User: The target is a PqqD family protein from Dyadobacter, and the binder is a nanobody.
Target sequence: MKYQLTSDQISSKVAGETVILNHNKGAYFGLDEVGVLIWDTLEKGPQTIDSLCDVVTQTYDVDMDTCKEDIDSLLKDLISEKLVEEIK
Starting nanobody sequence: QVQLQESGGGLVQAGGSLRLSCAASGSDLRFYNVGWYRQAPGKQRELVAHSGSGGTINYADSVKGRFTISRDNAKNTVYLQMNSLKPEDTAVYYCNAELPLPMGFSIGYWGQGTQVTVSS

Folding the sequences together gives this model.
């Protein structure tokens, strides 16, 4: 299963720790350093859970199984908010 | 979808008091970090008061001792009690609610704002 950003645009003006996306009328998403890494990776093109976890675990000391669970949960939330979509 | 609606703003003389309310729908604010921010003309939006979901409360130095943030979970509402108001407190006041997500993400919401004007 691959995941990609929807066509919505994101302002990158946030001071390096937060990206604001005002897609849903007053909603936004905040990003810390890990969040920015994941978002930047998705901006490069479609990703799998495995490829996102590879990127995160190369930079941060995070257990792979925990990373996969957290990334899966995150992607479900982002799909619910229409920031990310499944492709296959 | 979470919606936040501020109320309680208005015109008040210096030294007076106002109580702002932020009613939420679509989610339970107990799980959110909530805060009040303000923006005066020509200035950036600044934090006034913050109530973390874990119970931590913080205030901007300029309002400490005068403003109190509180929650009423039964009404899903956050308040800002503003006492000893000064002309420099004049601003649009915004309610914010933010929920942490995994992997360094969070989702947040802003209200539309309520005007507070303090005359000398």
């Amino acid at each position: 299963m691959k995941y990609q950003l929807t066509s919505d645009q994101i302002s990158s003006k946030v001071a390096g720790e937060t990206v604001i996306l005002n897609h849903n009328k007053g909603a936004y998403f905040g990003l810390d350093e890990v969040g920015v890494l994941i978002w930047d990776t998705l901006e490069k093109g479609p990703q799998t859970i495995d490829s996102l976890c590879d990127v995160v675990t190369q930079t941060y000391d995070v257990d792979m199984d925990t990373c996969k669970e957290d990334i899966d949960s995150l992607l479900k939330d982002l799909i619910s908010e229409k920031l990310v979509e499944e492709i296959k | 979808q979470v919606q936040l609606q501020e109320s309680g703003g208005g015109l008040v003389q210096a030294g007076g008091s106002l109580r702002l309310s932020c009613a939420a729908s679509g989610s339970d604010l107990r799980f959110y970090n909530v805060g009040w921010y303000r923006q005066a003309p020509g200035k950036q939006r600044e934090l006034v008061a913050h109530s973390g979901s874990g119970g931590t409360i913080n205030y901007a130095d300029s309002v400490k001792g005068r403003f109190t943030i509180s929650r009423d979970n039964a009404k899903n509402t956050v308040y800002l009690q503003m006492n000893s108001l000064k002309p420099e407190d004049t601003a649009v006041y915004y309610c914010n609610a933010e929920l942490p997500l995994p992997m360094g993400f969070s989702i947040g919401y802003w209200g539309q704002g309520t005007q507070v004007t303090v005359s000398s």
The binding verdicts here come from scoring the interfaces of predicted structures, so the structures and the outcomes alike are computed, not measured. The first design makes two edits in the binder's CDR3, counting residues straight along the chain: leucine 101 to methionine and serine 106 to glycine. In the starting design, Leu101 packs against the target's Phe29 and Asp77, while the backbone of Ser106 hydrogen-bonds with the backbone of the target's Gly30. What is the predicted effect?

Model: It is strongly negative, so the starting design remains the incumbent. Neither Met101 nor Gly106 is placed with confidence against the target. One possible reason is flexibility, since glycine loosens a backbone and methionine is a floppier side chain than leucine. The two edits come together, so the blame can't be divided.

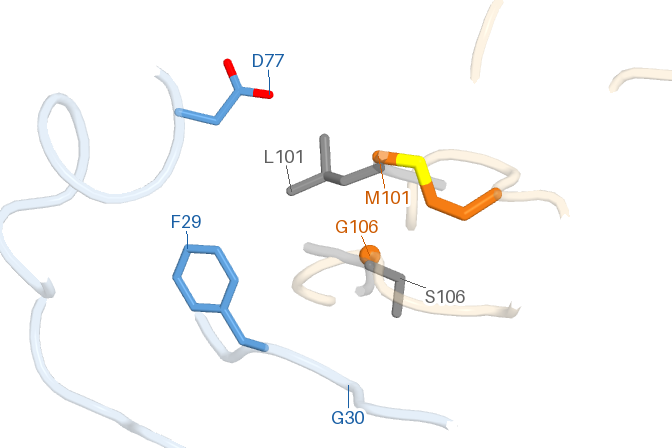
Leucine 101 to methionine and serine 106 to glycine, laid onto the earlier design's pose, with the old side chains in gray, the new ones in orange and the target's Phe29, Gly30 and Asp77 in blue. Throughout, dashed lines are the polar contacts of just the one model drawn; the description keeps to bonds found in a majority of the models.

User: Next, proline 102 to lysine and isoleucine 107 to valine, both in CDR3. Pro102 rests against the target's Asp70, an acidic helix residue. Ile107 touches Phe29, on a strand, and Glu81, on a helix.

Model: The predicted effect is positive, and this design becomes the incumbent. Lys102 stays beside Asp70 and now forms a modelled salt bridge with it, whereas Val107 keeps Phe29 but gives up Glu81. Opposite charges attract, so the lysine is a plausible source of the gain, though the valine arrives with it and can't be ruled out.

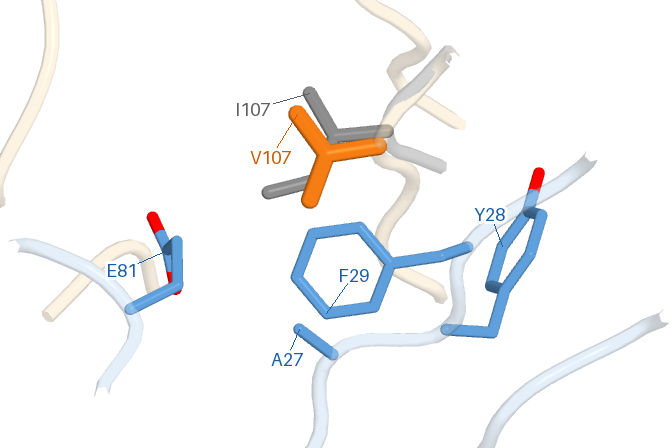
Isoleucine 107 to valine, near the target's Ala27, Tyr28, Phe29 and Glu81.

User: From that incumbent, methionine 103 becomes phenylalanine and glycine 108 becomes valine. Met103 sits among the target's Val34, Ile38, Cys67, Asp70 and Ile71, and its backbone pairs with that of Gly35. Gly108 offers only backbone, which hydrogen-bonds with the backbone of Tyr28.

Model: Here the predicted effect is strongly negative, and the incumbent stands. The model finds no dependable position for Phe103 or Val108. Both edits change the shape of the loop's side chains, one swapping a flexible chain for a rigid ring and the other adding a branched chain where there was none, so a poor fit is a reasonable guess. Which edit matters more is open.

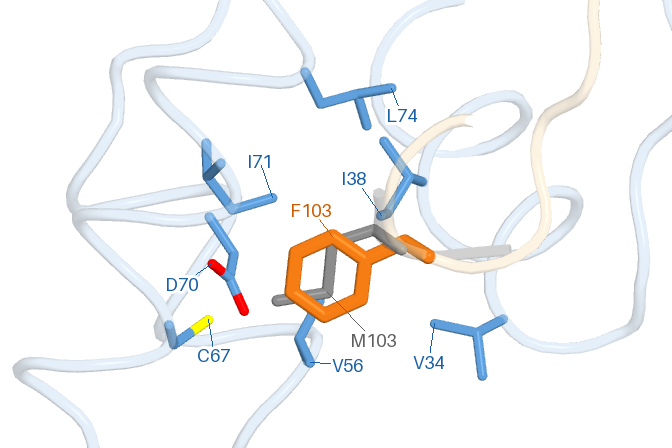
Methionine 103 to phenylalanine, among the target's Val34, Ile38, Val56, Cys67, Asp70, Ile71 and Leu74.

User: Now glycine 104 to histidine, together with valine 107 to phenylalanine. Gly104 hydrogen-bonds through its backbone to the backbone of the target's Asp32, and Val107 lies on Phe29.

Model: The incumbent survives again, because the predicted effect is strongly negative. Confidence in the placement of both new residues is lost. Each is much larger than what it replaces, and crowding may be the cause, but the design doesn't show whether one edit or both would be enough.

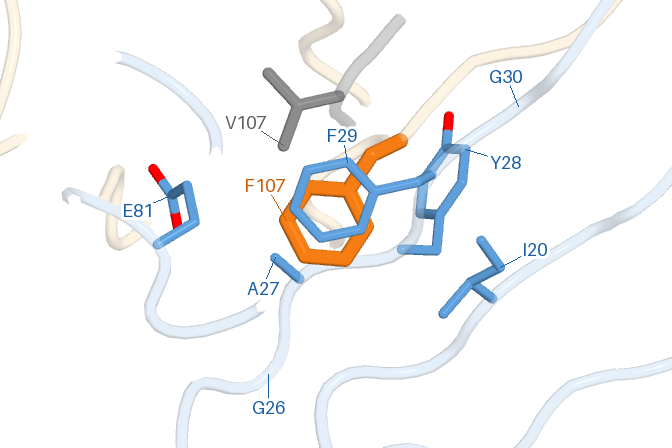
Valine 107 to phenylalanine, laid onto the earlier design's pose, near the target's Ile20, Gly26, Ala27, Tyr28, Phe29, Gly30 and Glu81.

User: A gentler pair follows: valine 107 to leucine and glycine 108 to alanine. The old contacts are the same as before, Val107 on Phe29 and the Gly108 backbone with Tyr28. Is a smaller change tolerated?

Model: Not according to the model: the predicted effect is strongly negative, and the incumbent is kept. Leu107 reaches both Phe29 and Glu81, and Ala108 keeps its backbone hydrogen bond with Tyr28. What disappears lies elsewhere in CDR3, where the binder's Asn96 and Glu98 both lose their hydrogen bonds to Tyr28. Losing those polar contacts may outweigh the extra greasy one.

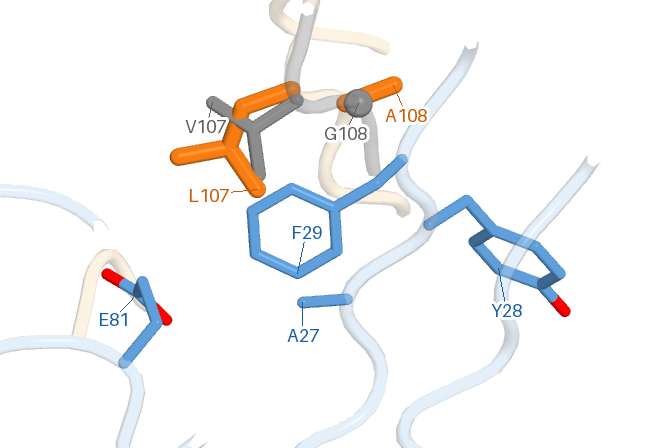
Valine 107 to leucine and glycine 108 to alanine, near the target's Ala27, Tyr28, Phe29 and Glu81.

User: The next design changes two glycines, glycine 104 to valine and glycine 108 to tyrosine. Their backbones pair with Asp32 and Tyr28 of the target, respectively.

Model: The predicted effect is strongly negative, leaving the incumbent in place. Neither new residue has a trustworthy pose. Both edits put a sizeable side chain where glycine has none, so lack of room is the likeliest explanation, without saying at which position.

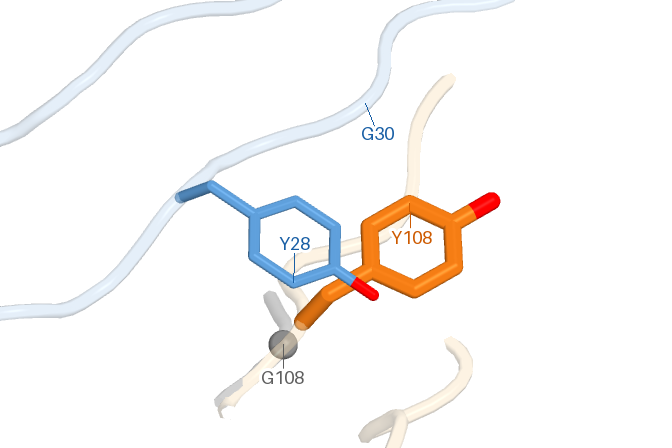
Glycine 108 to tyrosine, laid onto the earlier design's pose, near the target's Tyr28 and Gly30.

User: Then glycine 54 to aspartate, in CDR2, and phenylalanine 105 to tryptophan, in CDR3. Gly54 has no steady contact with the target. Phe105 is buried among Leu31, Gly35, Ile38, Trp39, Leu74 and Leu78.

Model: This time the predicted effect is positive, and the design becomes the incumbent. Trp105 keeps most of those neighbors, trades Ile38 for Ile20, Phe29 and Leu83, and so touches more of the target's hydrophobic surface. Val107 also picks up Glu81. Asp54 still touches nothing steadily, so the contacts point toward the larger aromatic ring, though the two edits weren't separated.

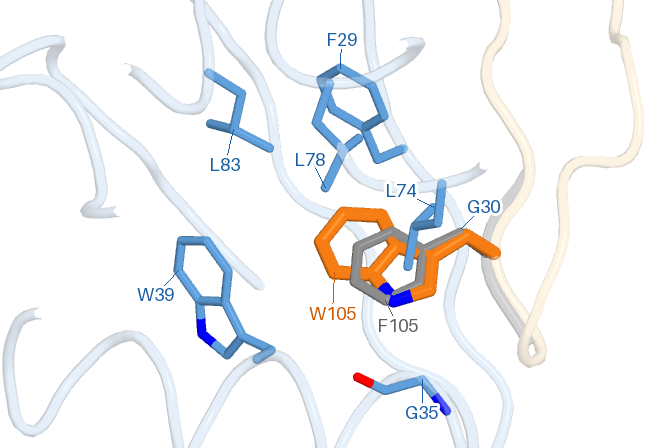
Phenylalanine 105 to tryptophan, near the target's Phe29, Gly30, Gly35, Trp39, Leu74, Leu78 and Leu83.

User: Valine 107 to leucine returns on this incumbent, now with glycine 108 to glutamate. Val107 already touches Phe29 and Glu81, and Gly108 still pairs with the Tyr28 backbone.

Model: The incumbent holds, as the predicted effect is strongly negative. Leu107 touches the same two residues as valine did, and Glu108 keeps the backbone bond. Once more Asn96 and Glu98 lose their hydrogen bonds to Tyr28. A side chain at 108 may be disturbing that polar cluster, although leucine 107 was present both times this pattern appeared.

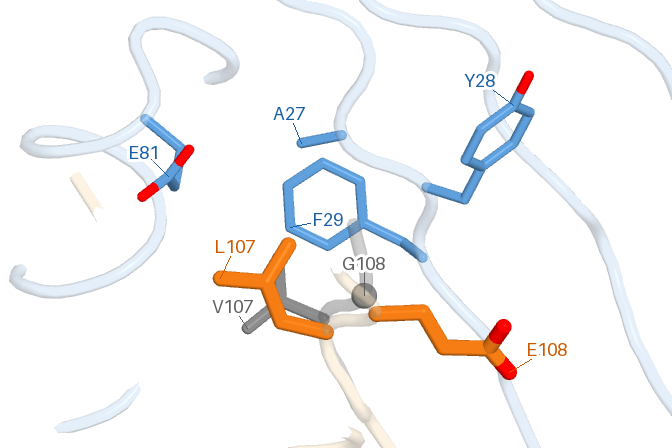
Valine 107 to leucine and glycine 108 to glutamate, near the target's Ala27, Tyr28, Phe29 and Glu81.

User: What if two carried edits are undone, lysine 102 to proline and tryptophan 105 to phenylalanine? Lys102 now packs on Asp70 without a steady salt bridge, and Trp105 fills the hydrophobic patch just described.

Model: The predicted effect is negative, though not as severely as in the other losing designs, and the incumbent stays. Pro102 touches Asp70 and Leu74. Phe105 regains Ile38 but gives up Ile20, Phe29 and Leu83, and Val107 loses Glu81. The smaller ring covers less hydrophobic surface, which probably contributes, as may the loss of lysine's charge.

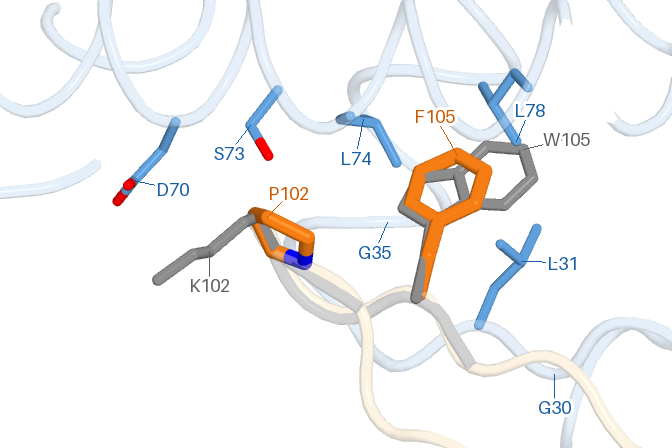
Lysine 102 to proline and tryptophan 105 to phenylalanine, near the target's Gly30, Leu31, Gly35, Asp70, Ser73, Leu74 and Leu78.

User: Two edits away from the contact surface come next: asparagine 33 to serine, in CDR1, and leucine 99 to lysine, in CDR3. Neither old residue has a steady target contact.

Model: The predicted effect is positive, and the design takes over as the incumbent. Even so, Ser33 and Lys99 touch the target no more than their predecessors did. The one listed shift is at Trp105, which exchanges Ile20 for its neighbor Leu21. The contacts don't explain the gain.

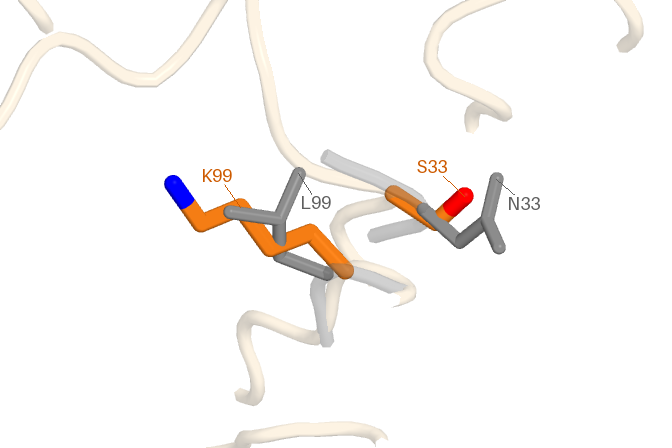
Asparagine 33 to serine and leucine 99 to lysine, with no target residue close enough to be drawn.

User: Now glutamate 98 to lysine and glycine 108 to threonine. Glu98 both hydrogen-bonds to Tyr28 and packs against it, and Gly108 makes its usual backbone pairing there.

Model: A strongly negative predicted effect keeps the incumbent where it is. Lys98 has no steady contact with the target, while Thr108 preserves the backbone bond. Asn96 loses its bond to Tyr28, Trp105 loses Leu21, and the Ser106 side chain loses its bond to the Gly30 backbone. Leu101 gains Phe29 and Lys102 regains its salt bridge with Asp70, but these don't compensate. The weakened hold on Tyr28 is a likely factor.

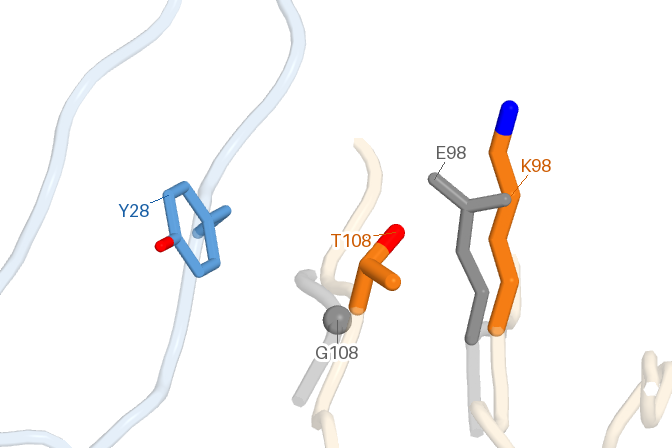
Glutamate 98 to lysine and glycine 108 to threonine, near the target's Tyr28.

User: Lysine 102 to arginine keeps the positive charge beside Asp70. It is paired with glycine 104 to proline, at the position whose backbone bonds with Asp32.

Model: The predicted effect is strongly negative, so the incumbent is unchanged. Arg102 and Pro104 both lack a confident placement. Proline stiffens the backbone and adds bulk, which could upset the loop, but arginine's own effect remains unknown.

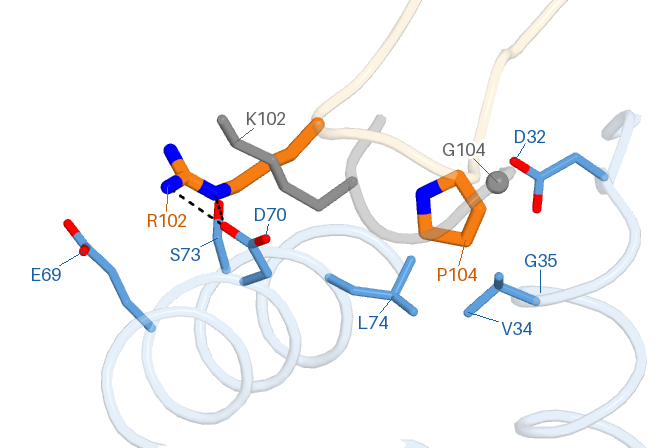
Lysine 102 to arginine and glycine 104 to proline, near the target's Asp32, Val34, Gly35, Glu69, Asp70, Ser73 and Leu74.

User: Proline 104 is tried again, this time with valine 107 to isoleucine, which restores the starting residue at 107. Val107 touches Phe29 and Glu81, and Gly104 bonds with Asp32 as before.

Model: Again the predicted effect is strongly negative, and the incumbent remains. No reliable pose emerges for either residue. Since the starting design accommodates isoleucine 107, the rigid proline is the stronger suspect, though not a proven one.

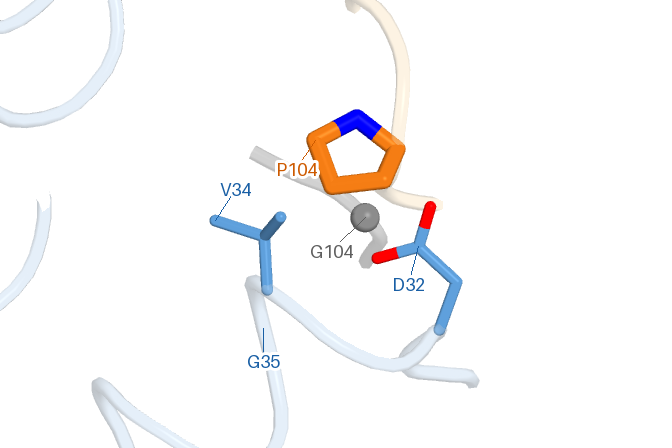
Glycine 104 to proline, near the target's Asp32, Val34 and Gly35.

User: Next, leucine 101 to phenylalanine and glycine 108 to arginine. In the incumbent, Leu101 packs on Leu74 and Asp77, and Gly108 pairs with Tyr28.

Model: The predicted effect is strongly negative, and the incumbent holds, despite some added contact. Phe101 spreads over Phe29, Leu74, Asp77, Leu78 and Glu81, and Arg108 keeps the backbone bond while also packing on Tyr28. But Asn96 and Glu98 lose their hydrogen bonds to Tyr28, and Glu98 its packing there. Those polar losses may cost more than the new surface returns.

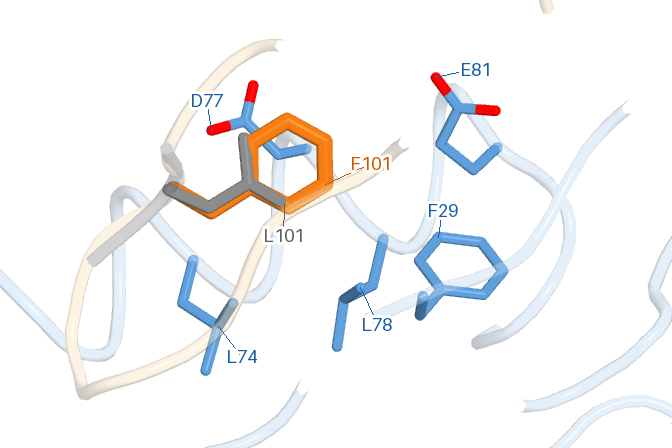
Leucine 101 to phenylalanine, near the target's Phe29, Leu74, Asp77, Leu78 and Glu81.

User: Phenylalanine 101 also appears with glycine 104 to leucine. The old contacts are Leu74 and Asp77 for Leu101, and the Asp32 backbone for Gly104.

Model: The incumbent is retained, with a strongly negative predicted effect. Neither residue settles into a confident position. Both edits add bulk, and crowding again seems plausible, with the share of each unresolved.

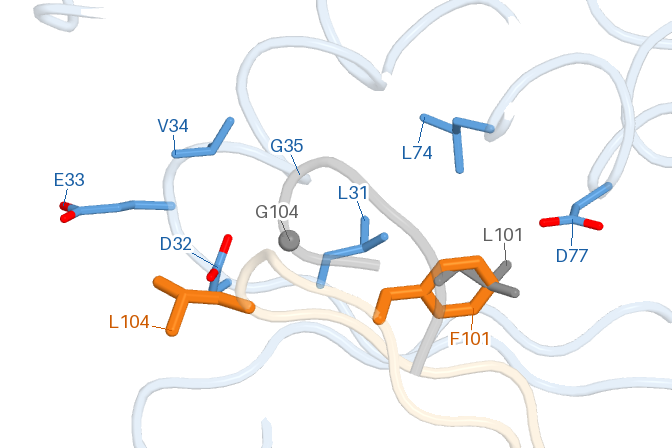
Leucine 101 to phenylalanine and glycine 104 to leucine, laid onto the earlier design's pose, near the target's Leu31, Asp32, Glu33, Val34, Gly35, Leu74 and Asp77.

User: And leucine 101 to isoleucine, a near match in size, with glycine 108 to aspartate? The old contacts are again Leu74 and Asp77, and the Tyr28 backbone.

Model: The predicted effect is strongly negative, and the incumbent stays. Ile101 keeps Leu74 and Asp77, Asp108 keeps the backbone bond, and Lys102 regains its salt bridge with Asp70. Yet Asn96 and Glu98 lose their hydrogen bonds to Tyr28, and Glu98 its packing. With the contacts at 101 unchanged, the edit at 108 looks the likelier culprit.

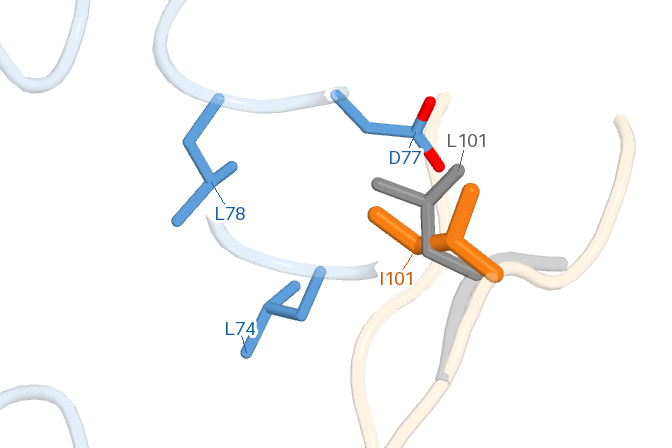
Leucine 101 to isoleucine, near the target's Leu74, Asp77 and Leu78.

User: Which design is the overall best, then?

Model: It is the incumbent carrying serine 33, aspartate 54, lysine 99, lysine 102, tryptophan 105 and valine 107. Relative to the starting design, its predicted effect is strongly positive, and its interface is modelled with confidence.
Final nanobody sequence: QVQLQESGGGLVQAGGSLRLSCAASGSDLRFYSVGWYRQAPGKQRELVAHSGSDGTINYADSVKGRFTISRDNAKNTVYLQMNSLKPEDTAVYYCNAEKPLKMGWSVGYWGQGTQVTVSS

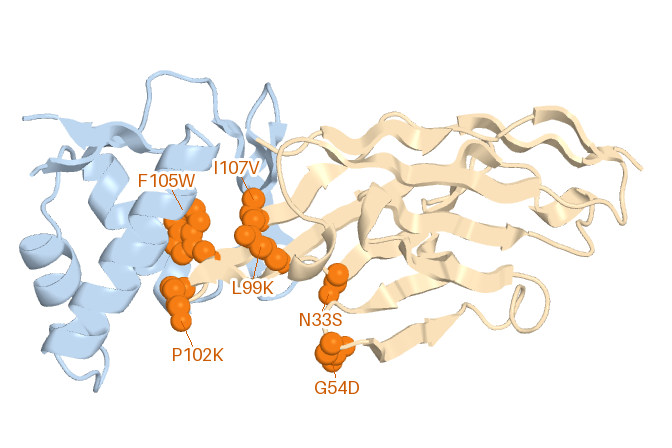
The whole final complex, with the target in pale blue, the binder in pale orange and the side chains that differ from the start as orange spheres.

User: What does this target want from a binder?

Model: The predictions favor a CDR3 that combines a large aromatic anchor, a close-fitting backbone and a few polar contacts. Position 105 wants tryptophan, spread over Phe29, Leu31, Trp39, Leu74 and Leu78; phenylalanine also sits there but covers less. Position 103 suits methionine, in the pocket of Val34, Ile38, Val56 and Ile71, and phenylalanine was tried there only alongside a change at 108.

Positions 104 and 108 are best left as glycine. Every replacement, small or large, goes with a strongly negative prediction, though always beside a second edit. Asn96 and Glu98 should stay to hydrogen-bond with Tyr28, bonds that vanish in every design with a changed 108 whose contacts could be modelled.

At 102, lysine suits acidic Asp70, though its salt bridge comes and goes. Leucine at 101 and serine at 106 are the safer choices, with the alternatives tested only in pairs. At 107, valine or isoleucine can sit against Phe29, while leucine and phenylalanine appear only in losing pairs. The edits at 33, 54 and 99 accompany gains without touching the target, so they offer no contact rule. Above all, avoid buying extra contact at the expense of the glycines or the hold on Tyr28.